# A nanobody against a bacterial acylphosphatase

The target is an acylphosphatase from a Vulcanimicrobiota bacterium.

Target sequence: MRERRNVRIRGGVQGVFFRATVRRIASRYDVHGFVRNVGTDVVEIEAEGAAEVVNAFIADVLAHPPPGARIDDLRSEAVAVLRETGFCVKADLRMRAGE

Starting nanobody, numbered straight along the chain: QVQLVESGGGSVQAGGSLRLSCAASGNVSNIQIQGWFRQAPGKEREGVAALILSNGKAYYADSVKGRFTVSLDNAKNTVYLQMNSLKPEDTALYYCAAFVLLERSGGKKSTDRLYWGQGTQVTVSA

Here is the predicted structure of the unmutated complex.
Amino acid sequence: MRERRNVRIRGGVQGVFFRATVRRIASRYDVHGFVRNVGTDVVEIEAEGAAEVVNAFIADVLAHPPPGARIDDLRSEAVAVLRETGFCVKADLRMRAGE
Amino acid sequence: QVQLVESGGGSVQAGGSLRLSCAASGNVSNIQIQGWFRQAPGKEREGVAALILSNGKAYYADSVKGRFTVSLDNAKNTVYLQMNSLKPEDTALYYCAAFVLLERSGGKKSTDRLYWGQGTQVTVSA
């Protein structure tokens, strides 16, 4: 069954090539979506694909954080399937006033 | 909810072996991924290994591949980390972690999350 998850990884995860690492890992799976920085301490991933493939992708990310990264928390939630193709790095989402 | 308790840490000389255990209790049927992280003094917490519980596929950090093995005892809800050929750089506080699918309630979506154990110390002397 096709699903889409919004995954947030919190910690020392910015400025350590985490987004590039996630995109590289994603290239080994049939997953579609994006990765981006949110605020100062979150990497947000949306991943769409078969449920078992999305789980494998998340496990791979958890096992292979880039050097210098610190994972403190991971949360995910189901979101609407968009039938997106490809996996890309999106522009940062800042969490200041008016954002 | 899920509670995770690590055990099996200790002191060993380089080249030795240890087996860590992570016993899960509570709502364990919703655990999808169990893994091991470690934090050495003055360093960031890093991933060591992860196991997908539904199919037994394991993933390892490059620094431990070939030396560490993760496995599951379903009957005991316990994941093991067998650590062989230990090196001084493996010295760290080792944490078990579980990614848990939270059940939806009343039609509202739930947020899956990562749960952590308290950690168990591994010390490898030269």
């Amino acid at each position: 069954m096709r699903e889409r998850r919004n995954v947030r990884i919190r910690g020392g995860v910015q400025g350590v090539f985490f987004r590039a690492t996630v995109r590289r890992i994603a290239s080994r799976y049939d997953v579609h979506g994006f990765v981006r920085n949110v605020g100062t301490d979150v990497v947000e991933i949306e991943a769409e694909g078969a449920a078992e493939v999305v789980n494998a992708f998340i496990a791979d990310v958890l096992a292979h954080p880039p050097p210098g990264a610190r994972i403190d928390d991971l949360r995910s939630e189901a979101v609407a399937v968009l039938r997106e193709t490809g996996f890309c790095v999106k522009a940062d989402l800042r969490m200041r006033a008016g954002e | 909810q899920v509670q995770l308790v690590e055990s099996g840490g200790g002191s060993v000389q380089a080249g030795g072996s240890l087996r860590l255990s992570c016993a899960a209790s509570g709502n364990v049927s919703n655990i999808q991924i169990q893994g091991w992280f470690r934090q050495a003094p003055g360093k960031e917490r890093e991933g060591v290994a992860a196991l997908i519980l539904s199919n037994g596929k394991a993933y390892y950090a490059d620094s431990v591949k070939g030396r560490f093995t993760v496995s599951l005892d379903n009957a005991k809800n316990t994941v093991y980390l067998q650590m062989n050929s230990l090196k001084p750089e493996d010295t760290a506080l080792y944490y078990c972690a579980a990614f848990v699918l939270l059940e939806r309630s009343g039609g509202k979506k739930s947020t899956d999350r990562l749960y952590w154990g308290q950690g168990t110390q591994v010390t490898v002397s030269a």

Every structure and every binding outcome described here is a computer prediction; none has been measured.

Design 1. Two mutations go into the starting nanobody: Y59->H in CDR2 and D112->T in CDR3. Y59 hydrogen-bonds to the target's Y29 and packs against its A59, D60 and H64. D112 pairs with the target's S76 backbone to backbone, and its side chain also reaches S76. The design is expected to be a weaker binder, so the starting nanobody stays the running best. The model no longer places either new residue dependably, so their contacts cannot be read. A likely factor is that histidine offers less aromatic surface than tyrosine, while threonine lacks aspartate's negative charge.

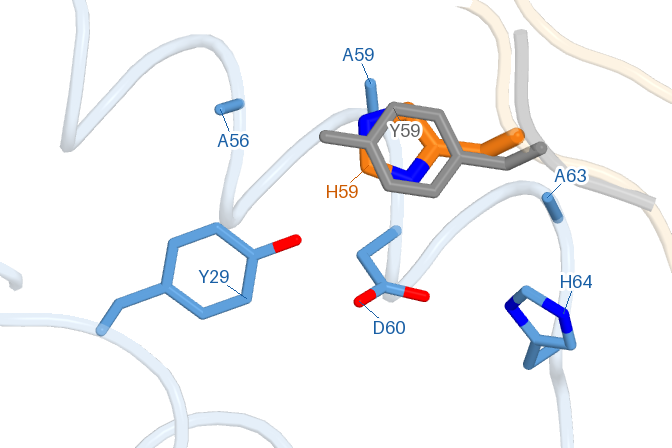
Close-up of Y59->H with the target's Y29, A56, A59, D60, A63 and H64; the old side chain is gray, the new one orange and the target's residues blue. Throughout, dashed lines are the polar contacts of just the one model drawn; the description keeps to bonds found in a majority of the models.

Design 2. From the same starting point come Q32->I in CDR1 and D112->E in CDR3. Q32 hydrogen-bonds to the target's N55, and D112 holds S76 as described above. Predicted binding is improved, and this design becomes the running best. I32 now packs against N55 instead of hydrogen-bonding to it. E112 keeps both links to S76 and also lies against the target's R5. Nearby, S110 gains a backbone pairing with A78, and T111 shifts its packing from R75 to E77. The longer acidic side chain probably suits a site with a positively charged arginine close by, though the two mutations were not tested apart.

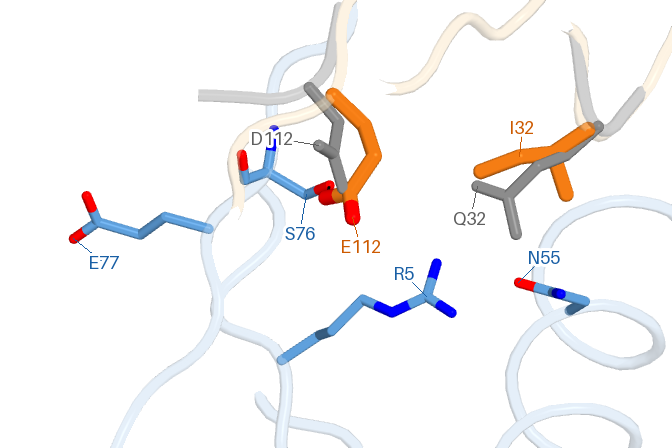
Close-up of Q32->I and D112->E with the target's R5, N55, S76 and E77.

Design 3. Two neighbors in CDR3 change: K108->R and K109->P. K108 has no steady contact with the target, and K109 only grazes A78. Predicted binding is essentially unchanged, and the running best stays in place. R108 still finds no partner. P109 packs against A78, while E112 no longer lies against R5. The small outcome fits the fact that neither lysine had much to lose here.

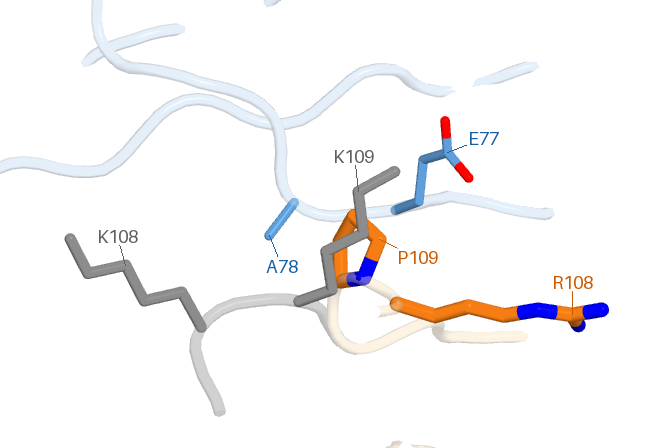
Close-up of K108->R and K109->P with the target's E77 and A78.

Design 4. This one combines Y59->M in CDR2 with S110->W in CDR3. In the running best, Y59 packs against the target's A56, A59 and D60, and S110 pairs with A78 through the backbone. Predicted binding is reduced, so the design is not carried forward. Yet M59 touches the same three target residues, and W110 keeps the backbone pairing while adding packing on A78. E112 loses its contact with R5, but so it did in design 3, at no visible cost. The contacts therefore do not explain the drop; the loss of an aromatic ring at 59 is one possibility.

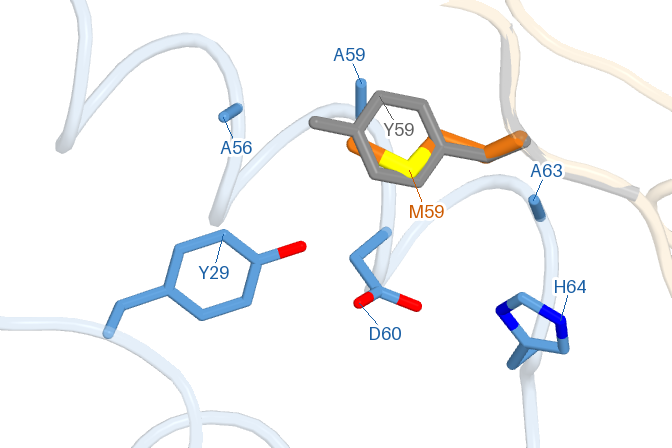
Close-up of Y59->M with the target's Y29, A56, A59, D60, A63 and H64.

Design 5. Three mutations are made together: I32->V in CDR1, Y59->N in CDR2 and R113->Y in CDR3. I32 packs against the target's N55 and Y59 against A56, A59 and D60. R113 packs on the target's R75 despite carrying the same positive charge. The design is expected to be a much weaker binder, and the running best is kept. None of the three new residues has a trustworthy position. Asparagine is small and polar, so it probably cannot replace the surface tyrosine offers at 59, but the share of each mutation is unknown.

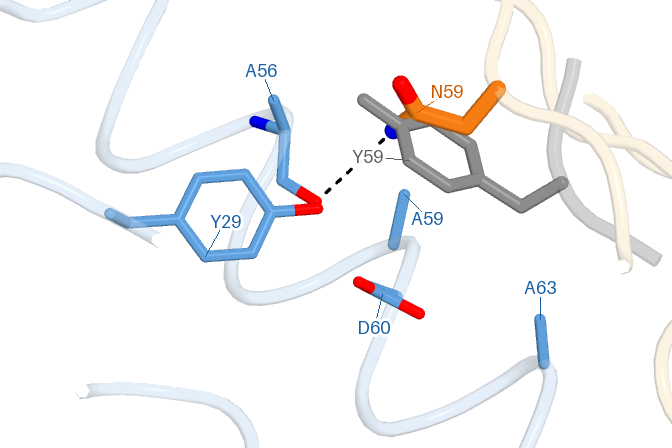
Close-up of Y59->N with the target's Y29, A56, A59, D60 and A63.

Design 6. A stretch of CDR3 is rewritten with S110->P, T111->Y and R113->E. Before the change, S110 pairs with A78 by backbone, T111 packs against E77, and R113 sits beside the like-charged R75. Predicted binding is improved, and this design takes over as the running best. P110 gives up the backbone pairing and only brushes the target's E77 and A78. Y111 packs across both R75 and E77, and E113 forms a salt bridge with R75. E112 again loses its packing on R5. Swapping repulsion for attraction at R75 is a plausible source of the gain, although the three mutations arrive together.

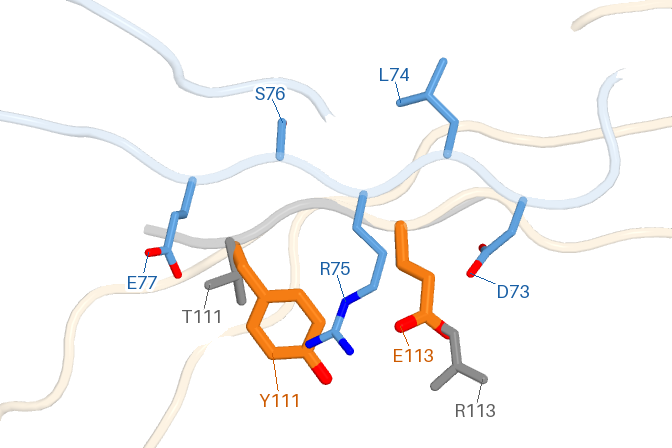
Close-up of T111->Y and R113->E with the target's D73, L74, R75, S76 and E77.

Design 7. The mutations are I52->V in CDR2 and L101->Y in CDR3. I52 packs against the target's A56 and A59, whereas L101 has no steady contact. This design is expected to be a stronger binder and becomes the running best. V52 makes only light contact, with the target's E52, N55, A56 and A59, and Y101 still touches nothing steadily. These contacts do not account for the improvement, and neither mutation can be singled out.

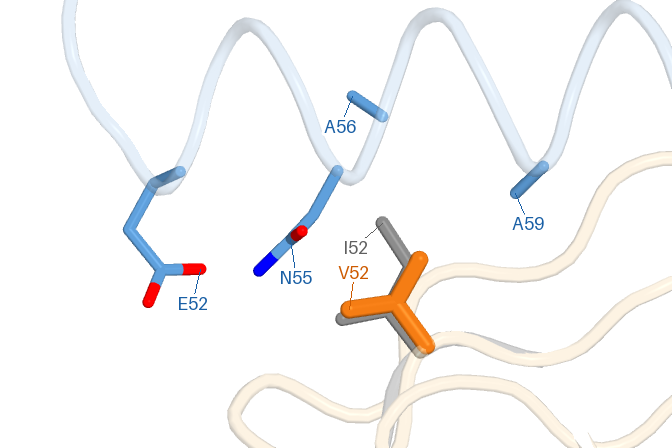
Close-up of I52->V with the target's E52, N55, A56 and A59.

Design 8. Both mutations fall in CDR3: P110->N and E112->I. P110 grazes the target's E77. E112 pairs with S76 through the backbone and hydrogen-bonds to it through the side chain. Predicted binding is strongly reduced, leaving the running best as it was. The model offers no reliable placement for N110 or I112. Isoleucine's side chain can neither hydrogen-bond nor carry charge, which probably matters at 112.

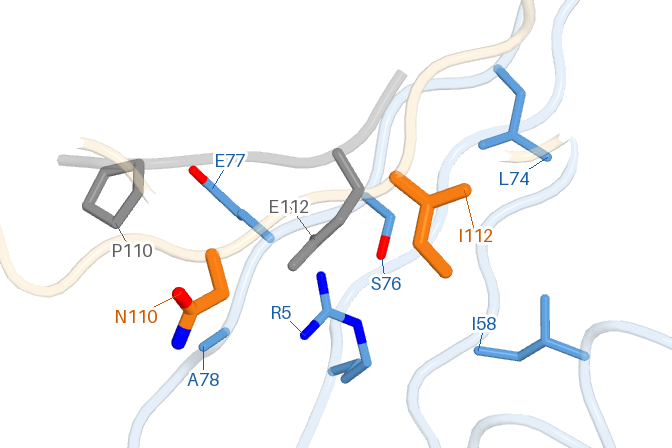
Close-up of P110->N and E112->I with the target's R5, I58, L74, S76, E77 and A78.

Design 9. CDR3 changes again, with F99->M and P110->I. F99 packs against the target's I58 and L74, and P110 has its slight contact with E77. The design is expected to be a far weaker binder and is set aside. Where M99 and I110 settle is uncertain. Methionine is greasy but has no aromatic ring, which may be what the site misses; the change at 110 could contribute as well.

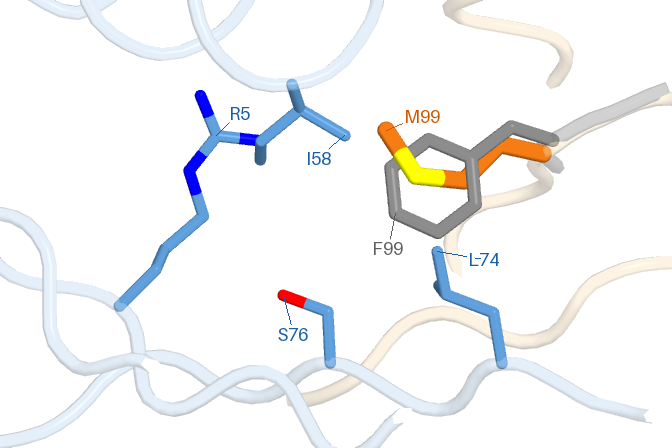
Close-up of F99->M with the target's R5, I58, L74 and S76.

Design 10. Three CDR3 mutations are combined: K109->L, P110->Q and L114->G. In the running best, K109's side chain hydrogen-bonds to the backbone of the target's A78, P110 brushes E77, and L114 both packs on L74 and pairs with it by backbone. A large drop in predicted binding follows, and the running best remains. No new contact can be assigned with confidence. Leucine cannot supply lysine's hydrogen bond and glycine has no side chain to pack, so either loss could contribute.

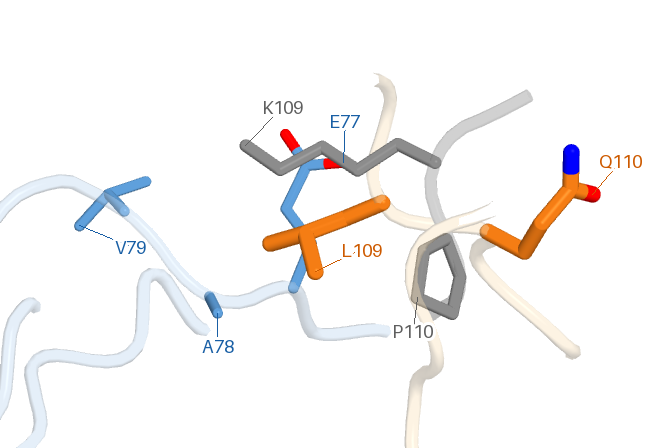
Close-up of K109->L and P110->Q, laid onto the earlier design's pose, with the target's E77, A78 and V79.

Design 11. CDR2 takes A50->S and Y59->H. A50 packs against the target's A59, next to Y59's own packing on A56, A59 and D60. Predicted binding is much reduced, and the running best carries on. Neither S50 nor H59 is placed with any certainty. Histidine at 59 also accompanies a loss in design 1, and serine brings a polar group to a spot where alanine meets alanine; either may be at fault.

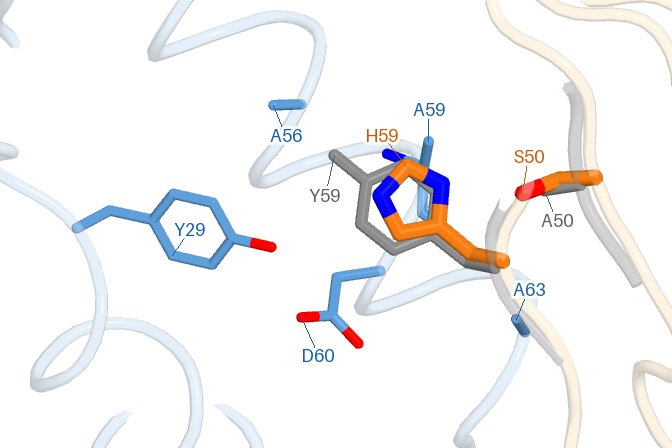
Close-up of A50->S and Y59->H, laid onto the earlier design's pose, with the target's Y29, A56, A59, D60 and A63.

Design 12. The mutations are S54->D in CDR2, with F99->T and K109->N in CDR3. S54 hydrogen-bonds to the target's E52, F99 packs on I58 and L74, and K109 holds the backbone of A78. The design is expected to be a much weaker binder, so it is dropped. D54 now only grazes N55, T99 lightly meets L62 and L74, and N109 has a faint contact with A78. I32 loses N55, and E112 trades its side-chain bond to S76 for a salt bridge with R5. V52 gains packing on N55, and Y111 packs on E77. The shrinkage at 99 is a likely contributor, since threonine is much smaller than phenylalanine and not aromatic.

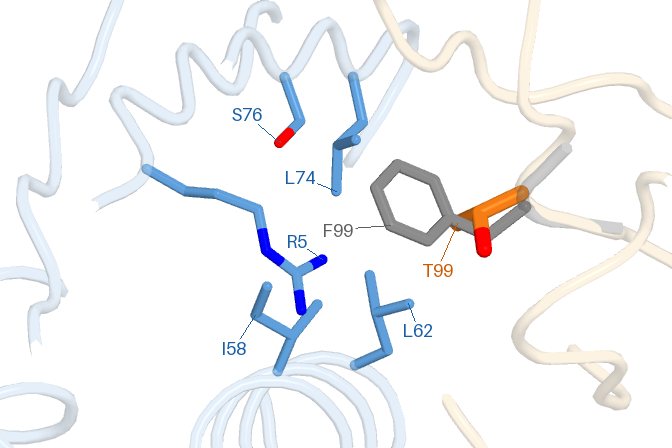
Close-up of F99->T with the target's R5, I58, L62, L74 and S76.

Design 13. Y59->D in CDR2 is paired with E112->A in CDR3. Y59 packs against the target's A56, A59 and D60, and E112 holds S76 by both backbone and side chain. Predicted binding is reduced, and the running best is retained. D59 packs on D60 and H64, with its negative charge close to that of D60. A112 keeps only the backbone pairing with S76. K109 loses its bond to A78, while I33 and V52 gain packing on N55 and K57 hydrogen-bonds to Y29. Repulsion between the two aspartates probably contributes, alongside the lost side-chain bond at 112.

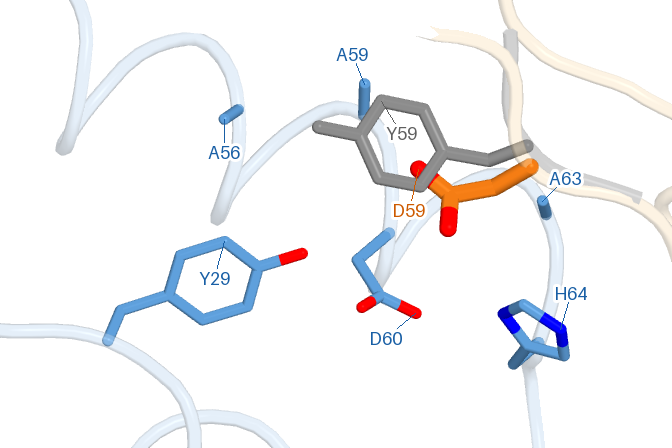
Close-up of Y59->D with the target's Y29, A56, A59, D60, A63 and H64.

Design 14. Y59->W in CDR2 comes with L114->I in CDR3. Y59 has its usual packing on A56, A59 and D60, and L114 packs on and backbone-pairs with the target's L74. The design is expected to be a far weaker binder, and the running best does not change. Neither W59 nor I114 has a dependable position. Isoleucine is as greasy as leucine but shaped differently, which may matter at 114; this design alone cannot say which mutation does the harm.

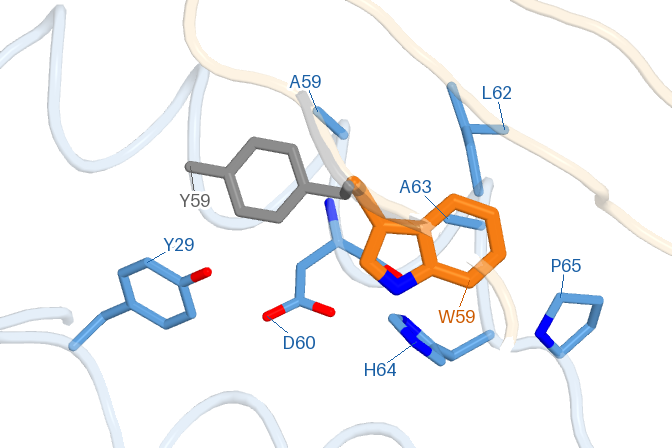
Close-up of Y59->W, laid onto the earlier design's pose, with the target's Y29, A59, D60, L62, A63, H64 and P65.

Design 15. I33->G in CDR1 joins Y59->F in CDR2. I33 packs against the target's I58 and A59, and Y59 against A56, A59 and D60. Predicted binding falls sharply, and the running best is unaffected. The new residues cannot be placed reliably. Glycine removes the whole greasy side chain at 33, whereas phenylalanine only drops tyrosine's hydroxyl, so the first change looks the more damaging, though this is not isolated.

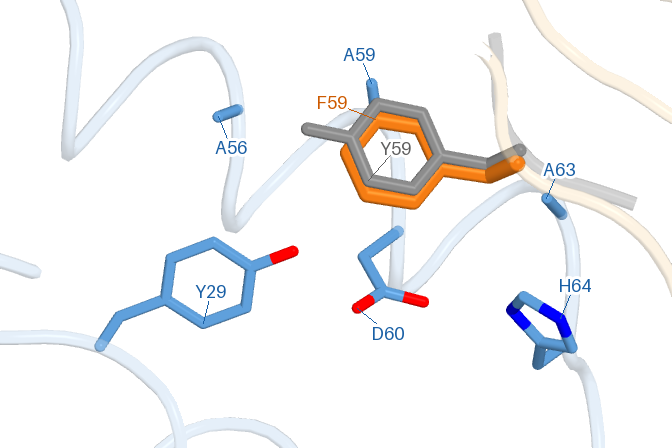
Close-up of Y59->F with the target's Y29, A56, A59, D60, A63 and H64.

Design 16. Here Y59->W in CDR2 is combined with S105->P in CDR3. Y59 packs as before, and S105 has no steady contact with the target. Predicted binding is greatly improved, and this design becomes the running best. W59 keeps A56, A59 and D60, adds packing on H64 and hydrogen-bonds to Y29. P105 still touches nothing steadily. Tryptophan's larger aromatic surface is a reasonable explanation, but any share from proline remains unknown. The same tryptophan did not help beside I114 in design 14, which casts suspicion on that isoleucine.

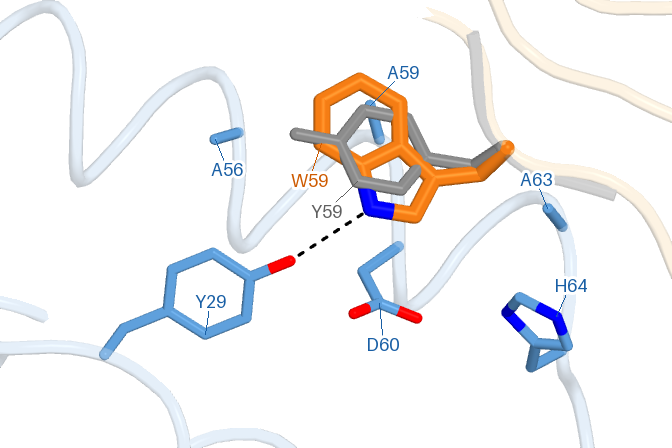
Close-up of Y59->W with the target's Y29, A56, A59, D60, A63 and H64.

Design 17. Q34->A in CDR1 is made together with W59->Y in CDR2. Q34 has no steady contact, while W59 holds Y29, A56, A59, D60 and H64. The design is expected to be a weaker binder, and the running best stands. Y59 returns to A56, A59 and D60 alone, and A34 touches nothing steadily. The framework residue R45 also loses its salt bridge with the target's D72 and its bond to the backbone of I71. The smaller ring at 59 probably accounts for part of the loss.

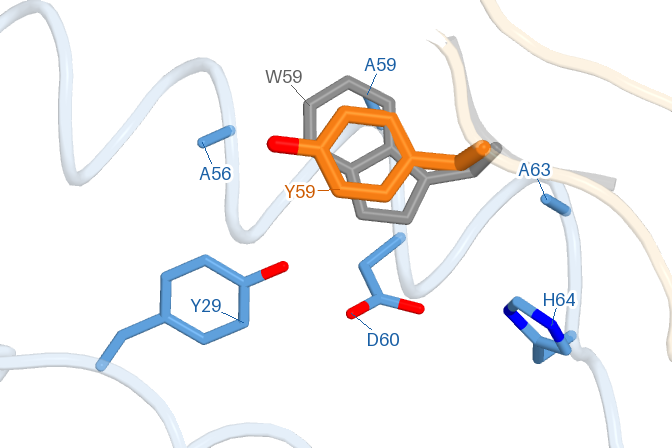
Close-up of W59->Y with the target's Y29, A56, A59, D60, A63 and H64.

Design 18. The last pair lies in CDR3: K109->R and E112->L. K109's side chain bonds to the backbone of A78, and E112 grips S76 by backbone and side chain. Predicted binding is strongly reduced, so the running best is final. R109 and L112 have no settled contacts in the model. Arginine preserves the positive charge, but leucine removes the negative one, making 112 the likelier source of trouble.

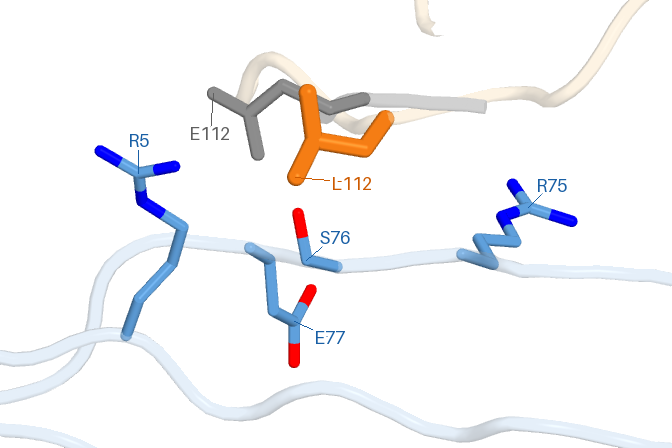
Close-up of E112->L, laid onto the earlier design's pose, with the target's R5, R75, S76 and E77.

The overall best is design 16, with a large predicted improvement over the starting nanobody. It carries Q32->I, I52->V, Y59->W, L101->Y, S105->P, S110->P, T111->Y, D112->E and R113->E.

Final nanobody: QVQLVESGGGSVQAGGSLRLSCAASGNVSNIIIQGWFRQAPGKEREGVAALVLSNGKAWYADSVKGRFTVSLDNAKNTVYLQMNSLKPEDTALYYCAAFVYLERPGGKKPYEELYWGQGTQVTVSA

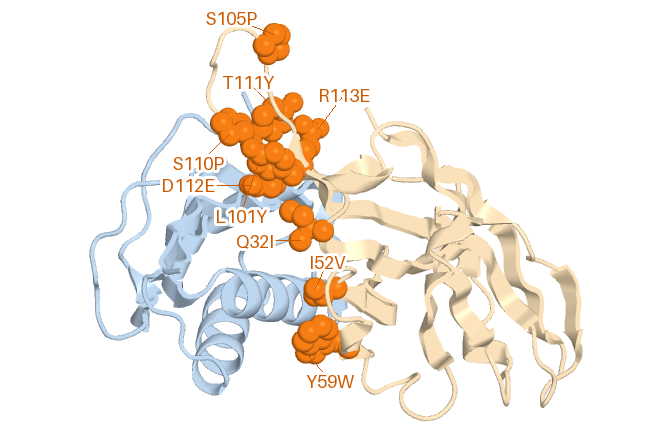
The whole final complex, with the target in pale blue, the nanobody in pale orange and the side chains that differ from the start as orange spheres.

What this target wants from a binder, as far as the predictions favor anything, is a large aromatic at 59, over the target's A56, A59, D60 and H64. Tryptophan is favored when L114 is intact; histidine, methionine, asparagine and aspartate all appear in weaker designs. At 112 the predictions favor an acid, with glutamate the best seen, beside S76 and near R5. Threonine, alanine, isoleucine and leucine there all accompany losses.

Greasy side chains suit the middle of the site: isoleucine at 33, phenylalanine at 99 and leucine at 114, against I58, A59 and L74. Small alanine at 50 is also best left alone. These positions were changed only in company, so their individual weight is uncertain. K109 seems worth keeping in the later designs, where it bonds to A78, although proline was tolerated there earlier. Proline at 110 belongs to an improved design, and every later replacement of it came with a large loss, always alongside another risky change.

Near the target's R75, an acid at 113 looks preferable to arginine, but its salt bridge is not among the final design's contacts, so that lesson is tentative. The main things to avoid are a negative charge facing D60, a greasy residue at 112, and shrinking the side chains that fill the center.